Side-chain swaps in a nanobody against a plant MI domain

The target is the MI domain of MA3 domain-containing translation regulatory factor 3 from Arabidopsis thaliana.

Target sequence: EVKKKIADILNEYVETGETYEACRCVRELGVSFFHHEVVKRALVTALENHAAEAPVLKLLNEAASENLISSSQMVKGFSRLRESLDDLALDIPSARTKFGLIVPKAVSGGWLDASFGYPSGE

Starting nanobody: QVQLVESGGGMVQPGGSLRLSCAASGFTFSNSWMHWVRRAPGKGPEWVSTILDDGDFISYADSVEGRFTISRDNAKNTLYLQMNSLKPEDTALYYCAKTGGRKGFPGMGYWGQGTQVTVSS

The two are predicted to dock like this:
């Protein structure tokens, strides 16, 4: 049920562009220990739809700047996605390459810890 | 009422450059996510690039990365697309679009009329 609510929040966000509303909905979920699933689902959305990459990066940046999603939950979300990349690549051939391009942007934006390792090459 | 008017299209040889503009009115441009979408003859719409409201977050389709630059001037309510190193496969009707509304490409409900770009020798 919570996973479905997260998917609904992200789908609505991409359709409307309302970053503040998306953050409000995530906050109202009241499940900070599960915020890593918000992170993972947002990243999957960006991998599935290139047009959603910029929106997703803005959402995660805003969630971090508001102290909505903690640094540890960000790392956990990225780690969960990394663990899924082989499976995702079956449906999204560019998944590994795109994930490798997103990680540096997140580190540069200050919301993913720089110790999170993912090779940008091959 | 939302109004988007593209201009700057034309005919150019391969390797050439064009700069597209989109004049926006009828909404708060500085709060809106803006996009370029193109439609080649006989094909469906293809997303080209997105720039968010303050210009800090930008993404491009793989086919144009490194050759096209999206930008915006919020003071002038204008969106731009600088197209360099143009190829015949870039030939298309180029549309300016905004996020929101009920029409078009998912998440892009308002579109202009388009400006034609033709790349041929």
């Amino acid at each position: 049920e919570v996973k479905k609510k997260i998917a609904d929040i992200l789908n609505e966000y991409v359709e409307t562009g309302e970053t503040y509303e998306a953050c409000r909905c995530v906050r109202e979920l009241g499940v900070s220990f599960f915020h890593h699933e918000v992170v993972k689902r947002a990243l999957v959305t960006a991998l599935e739809n290139h047009a959603a990459e910029a929106p997703v990066l803005k959402l995660l940046n805003e969630a971090a700047s508001e102290n909505l999603i903690s640094s540890s939950q960000m790392v956990k979300g990225f780690s969960r996605l990394r663990e899924s990349l082989d499976d995702l690549a079956l449906d999204i051939p560019s998944a590994r390459t795109k994930f490798g391009l997103i990680v540096p942007k997140a580190v540069s934006g200050g919301w993913l810890d720089a110790s999170f390792g993912y090779p940008s090459g091959e | 009422q939302v109004q988007l008017v593209e201009s700057g299209g034309g005919m150019v040889q391969p390797g050439g450059s064009l700069r597209l503009s989109c004049a926006a009115s009828g909404f708060t441009f500085s709060n809106s996510w803006m996009h370029w979408v193109r439609r080649a003859p006989g094909k469906g719409p293809e997303w080209v690039s997105t720039i968010l409201d303050d210009g800090d977050f930008i993404s491009y389709a793989d086919s144009v990365e490194g050759r096209f630059t999206i930008s915006r001037d919020n003071a002038k309510n204008t969106l731009y697309l600088q197209m360099n190193s143009l190829k015949p496969e870039d030939t298309a009707l180029y549309y300016c679009a905004k996020t929101g509304g009920r029409k078009g490409f998912p998440g892009m409900g308002y579109w202009g009329q388009g400006t034609q770009v033709t790349v041929s020798s």

Every structure here, and every verdict on whether binding rises, falls or holds, is computed rather than measured.

Introducing W33->L in the nanobody's CDR1 (numbering is sequential along each chain) is predicted to lower binding sharply. The tryptophan rests against Y13, G17 and P55 of the target, and with leucine the nanobody has no reliable placement. A broad, flat ring can cover a tyrosine, a glycine and a proline at once, whereas leucine is probably too small to span them. The starting design remains the current lead.

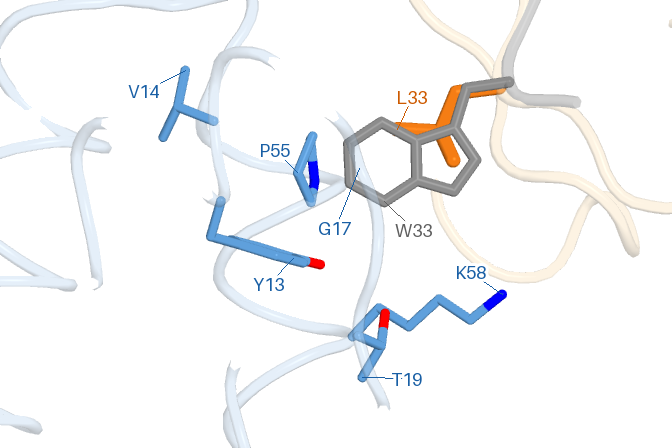
W33->L, with the old side chain in gray, the new one in orange, and target residues including Y13, G17 and P55 in blue. These views use one predicted model apiece and draw its polar contacts as dashes; the text counts only contacts that most of the models share.

The modelled grip of the F57->R variant on the target loosens drastically. In CDR2, the phenylalanine lies along a target helix, touching A54, L57, K58 and N61. The arginine version finds no convincing way to dock. Likely reasons are the lost hydrophobic ring and a new positive charge beside the target's K58.

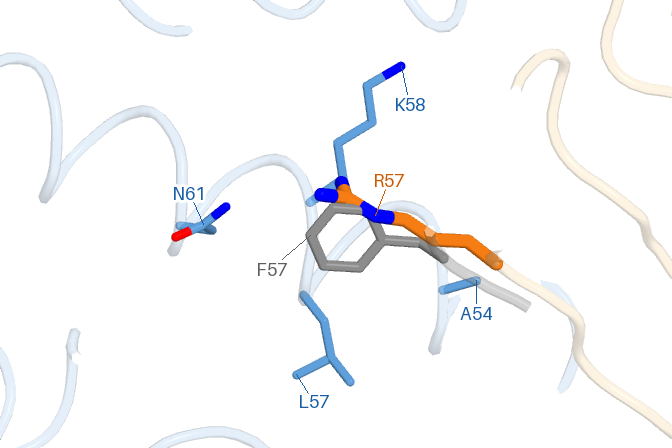
F57->R beside target residues A54, L57, K58 and N61.

Honestly, the D53->Y mutant looks like a big step backward in the prediction. The aspartate, also in CDR2, forms a salt bridge with the target's K58, and with tyrosine the binding arrangement becomes uncertain. A bulky, neutral ring cannot supply the negative charge that this lysine seems to call for.

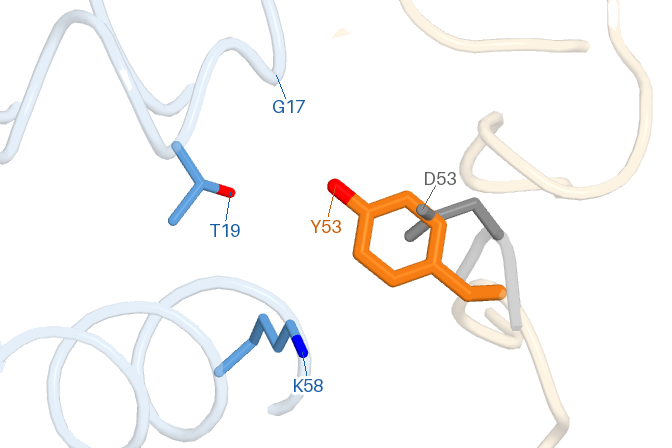
D53->Y with target residues G17, T19 and K58.

Introducing I58->W in CDR2 is expected to leave binding about where it is. Isoleucine only grazes the target's A54, and so does tryptophan. Elsewhere, the nanobody's S59 gains a hydrogen bond to the backbone of target H50 and a contact with target E53, and its F105 meets target V14. In exchange, its T99 leaves target T16, and its G107 loses a backbone hydrogen bond to target E15. The gains and losses appear to cancel, and the swap is not kept.

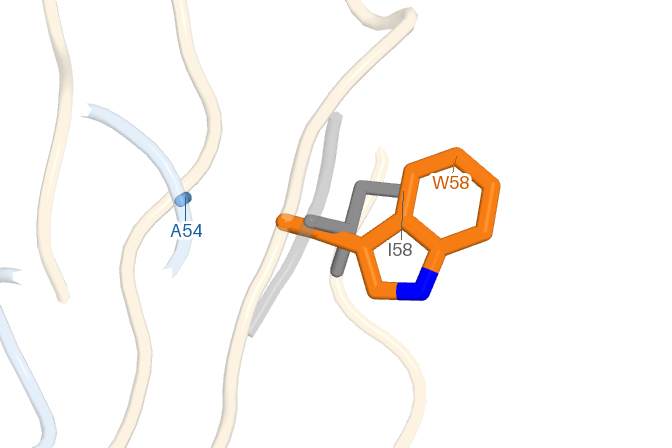
I58->W near target residue A54.

With F57->I, the nanobody's predicted hold becomes far weaker. Phenylalanine's packing against target A54, L57, K58 and N61 gives way to a complex too uncertain to interpret. Isoleucine is hydrophobic too, so greasiness alone seems insufficient, and its short, branched shape may fail to reach across the helix as the ring does.

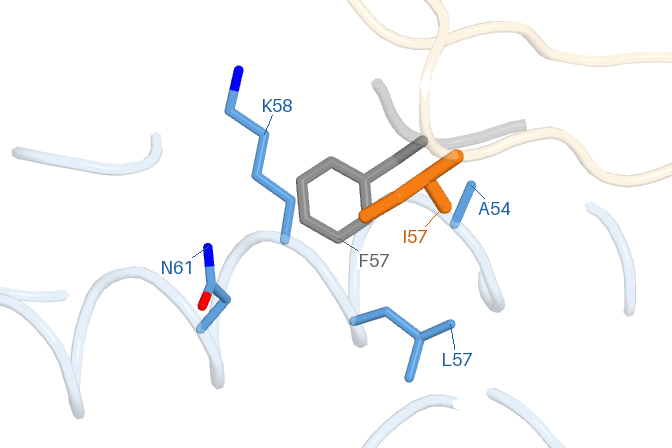
F57->I against target residues A54, L57, K58 and N61.

The S59->D mutant looks like a serious setback for computed binding. This CDR2 serine lightly brushes H50, E53 and A54 of the target, while the aspartate version has no dependable fit. A plausible cause is repulsion between the new negative charge and the target's E53.

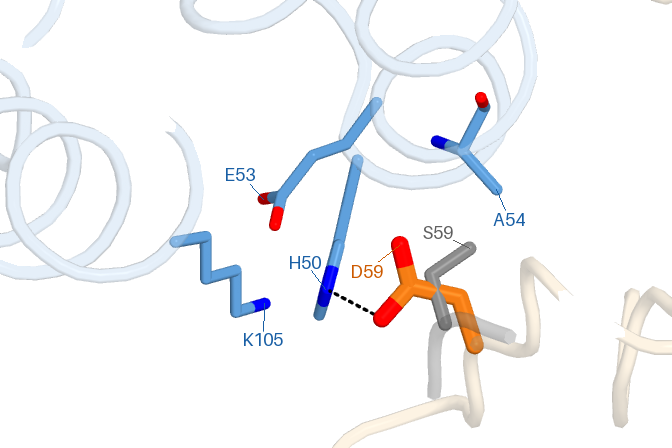
S59->D among target residues H50, E53, A54 and K105.

Making the F57->M swap is predicted to cut binding steeply. Methionine is long and flexible, and in principle could mould itself to the surface that phenylalanine covers around target L57 and K58, yet no trustworthy complex emerges. That suggests the ring's flatness and rigidity matter. The current lead is still the starting design.

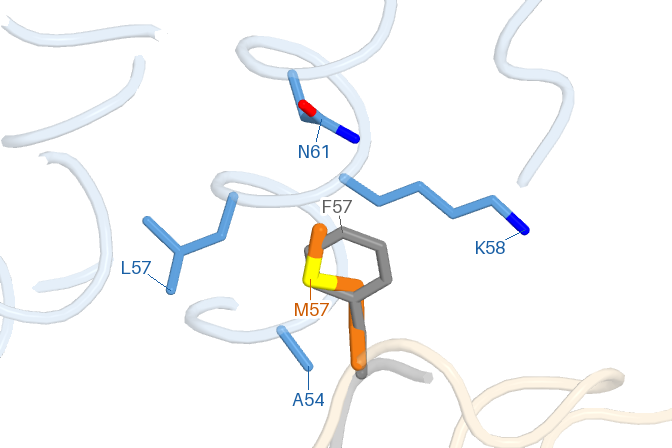
F57->M alongside target residues A54, L57, K58 and N61.

The computed grip of the D53->W variant slackens greatly. The salt bridge to target K58 is gone, and the nanobody's position is too doubtful for any new contacts to mean much. Tryptophan and tyrosine both remove the charge and add bulk here, so either effect, or both, could be responsible.

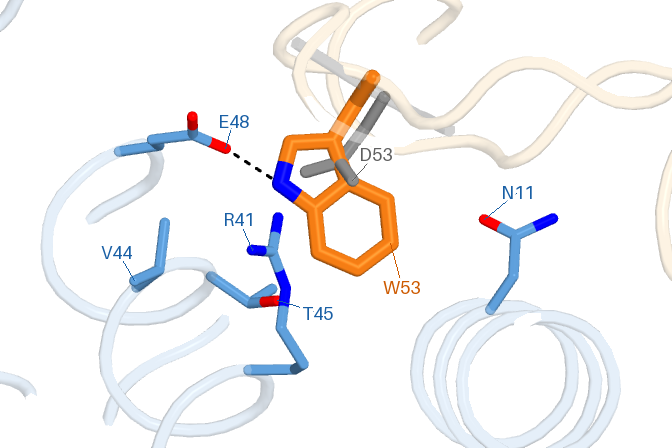
D53->W, with the old binder laid onto the new pose and target residues N11, R41, V44, T45 and E48 drawn.

Frankly, the F57->D mutant looks much worse in the model. Aspartate replaces the ring that lies over target A54, L57, K58 and N61, and no credible docking results. Although the target's lysine could in theory pair with it, a small charged group is probably a poor cover for the alanine and leucine next door.

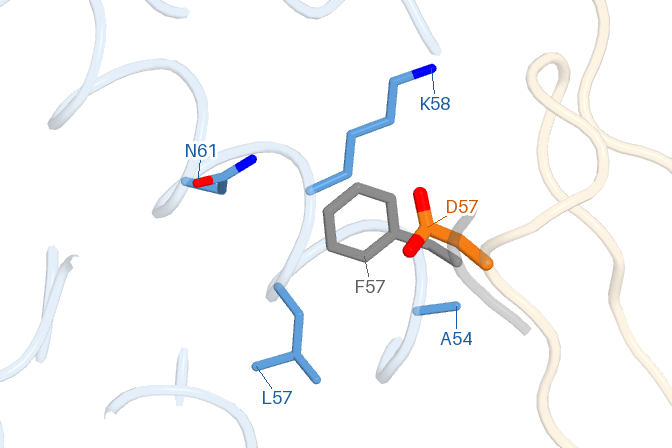
F57->D facing target residues A54, L57, K58 and N61.

Putting T99->L into CDR3 is expected to reduce binding by a wide margin. The threonine nestles against the target's T16, whereas the leucine version cannot be placed with any certainty. Leucine is larger and has no hydroxyl, so it may crowd a spot suited to a compact, partly polar residue.

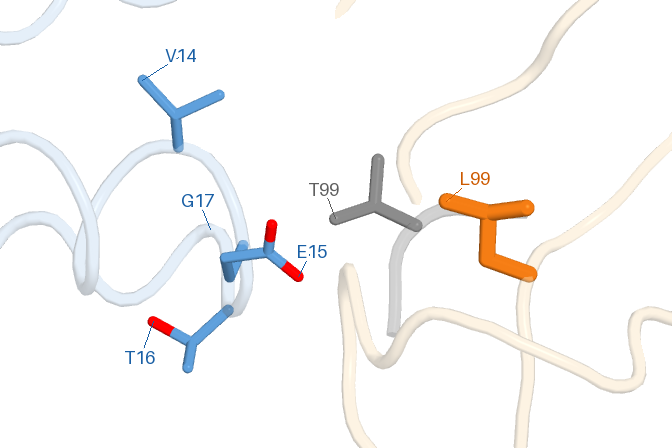
T99->L with target residues V14, E15, T16 and G17.

The L52->W variant is predicted to hold the target far more loosely. This CDR2 leucine fits against A54, P55 and K58 on the target helix, and with tryptophan there is no clear binding mode. The likeliest reading is that leucine already fills the space and a double ring forces the surfaces apart. No swap has been carried forward so far.

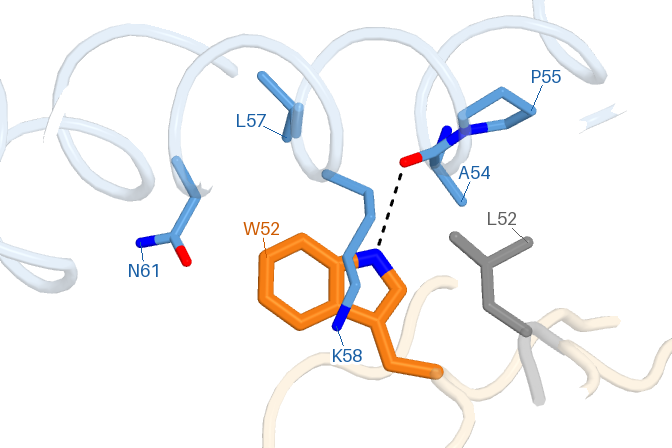
L52->W beside target residues A54, P55, L57, K58 and N61.

Honestly, the P106->H mutant looks like an improvement in predicted binding. The CDR3 proline makes only glancing contact with target E15, but histidine leans on N49, in a target loop, and hydrogen bonds to it. Proline's side chain cannot make such a bond, so the new polar contact probably helps, perhaps along with a freer backbone. This mutant becomes the current lead.

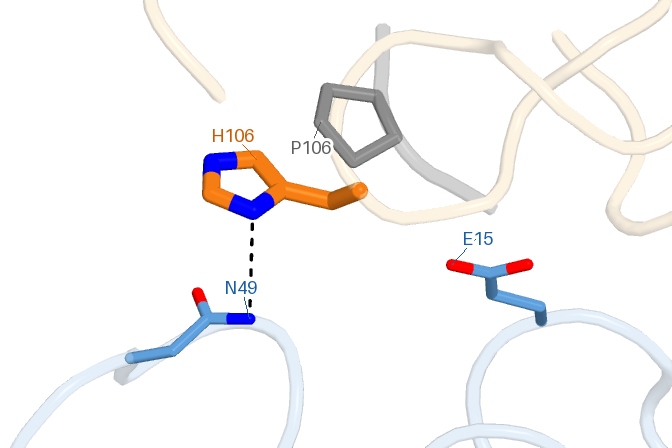
P106->H with target residues E15 and N49.

Adding T99->N to that lead is predicted to lower binding severely. Asparagine trades threonine's packing against target T16 for a hydrogen bond to the same residue's backbone. Meanwhile the nanobody's D62 picks up a contact with target H50, and its H106 loses the hydrogen bond to target N49. The new bond seems to come at the cost of a better fit elsewhere, so threonine stays.

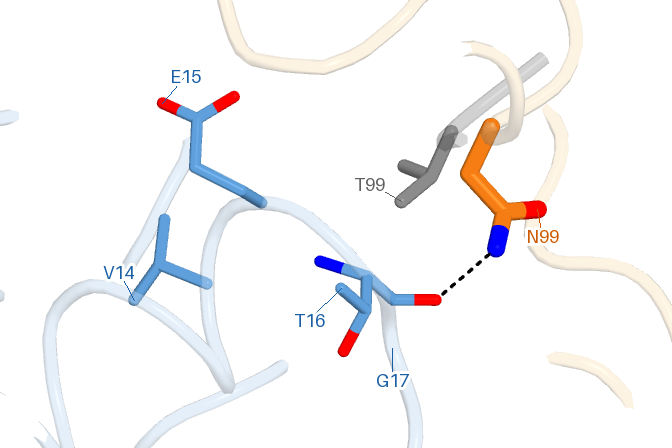
T99->N near target residues V14, E15, T16 and G17.

The modelled grip of the H106->N variant tightens. Asparagine keeps the hydrogen bond to target N49 while giving up histidine's packing against it. The contacts alone do not explain the gain, though a smaller amide may make the bond with less strain. The current lead now carries N106.

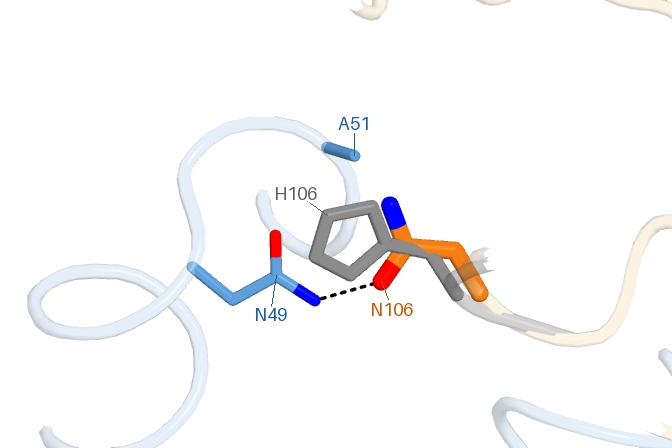
H106->N beside target residues N49 and A51.

The S59->N mutant looks like a step forward in the calculations. In the current lead, serine merely skims target H50, A51, E53 and A54. Asparagine reaches farther, hydrogen bonding to both the backbone and the side chain of H50 and settling against E53. Aspartate, nearly the same size, fares badly here in the starting design, which suggests that a neutral amide able to donate hydrogen bonds is what suits this spot. The swap is kept.

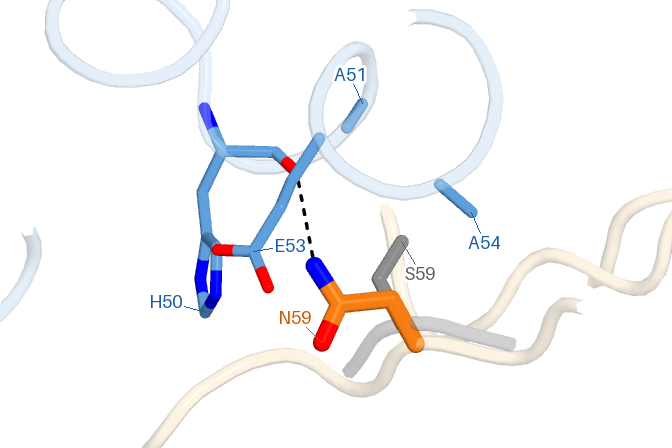
S59->N among target residues H50, A51, E53 and A54.

The best design overall combines S59->N with P106->N, the latter reached by way of histidine. It is predicted to bind far better than the starting nanobody, with moderate confidence in the modelled interface.

Final nanobody: QVQLVESGGGMVQPGGSLRLSCAASGFTFSNSWMHWVRRAPGKGPEWVSTILDDGDFINYADSVEGRFTISRDNAKNTLYLQMNSLKPEDTALYYCAKTGGRKGFNGMGYWGQGTQVTVSS

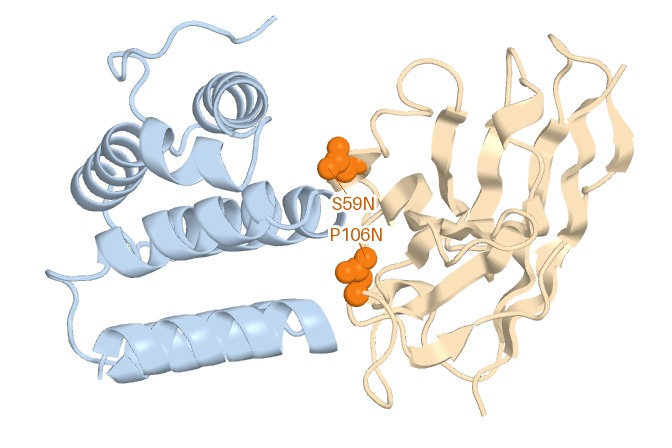
The whole final complex, with the target in pale blue, the nanobody in pale orange and the side chains that differ from the start as orange spheres.

The predictions favor a binder that keeps a closely fitted hydrophobic core: a broad aromatic W33 over target Y13, G17 and P55, a medium-sized L52 against target A54, P55 and K58, and a flat F57 along target L57, K58 and N61. Around it, they favor an acidic D53 for target K58 and a compact T99 for target T16. The nanobody's framework also sets W47 against target H50 and A51 and pairs D62 with target K98, though no swap tests either position.

The predicted gains come from positions that start out hardly in contact, where small, neutral amides can form hydrogen bonds: N59 with target H50, and N106 with target N49. On the nanobody, the predictions argue against shrinking W33, exchanging the F57 ring for a charged or nonaromatic side chain, placing large aromatics at 52 or 53, enlarging T99, or putting a negative charge at 59 beside the target's E53.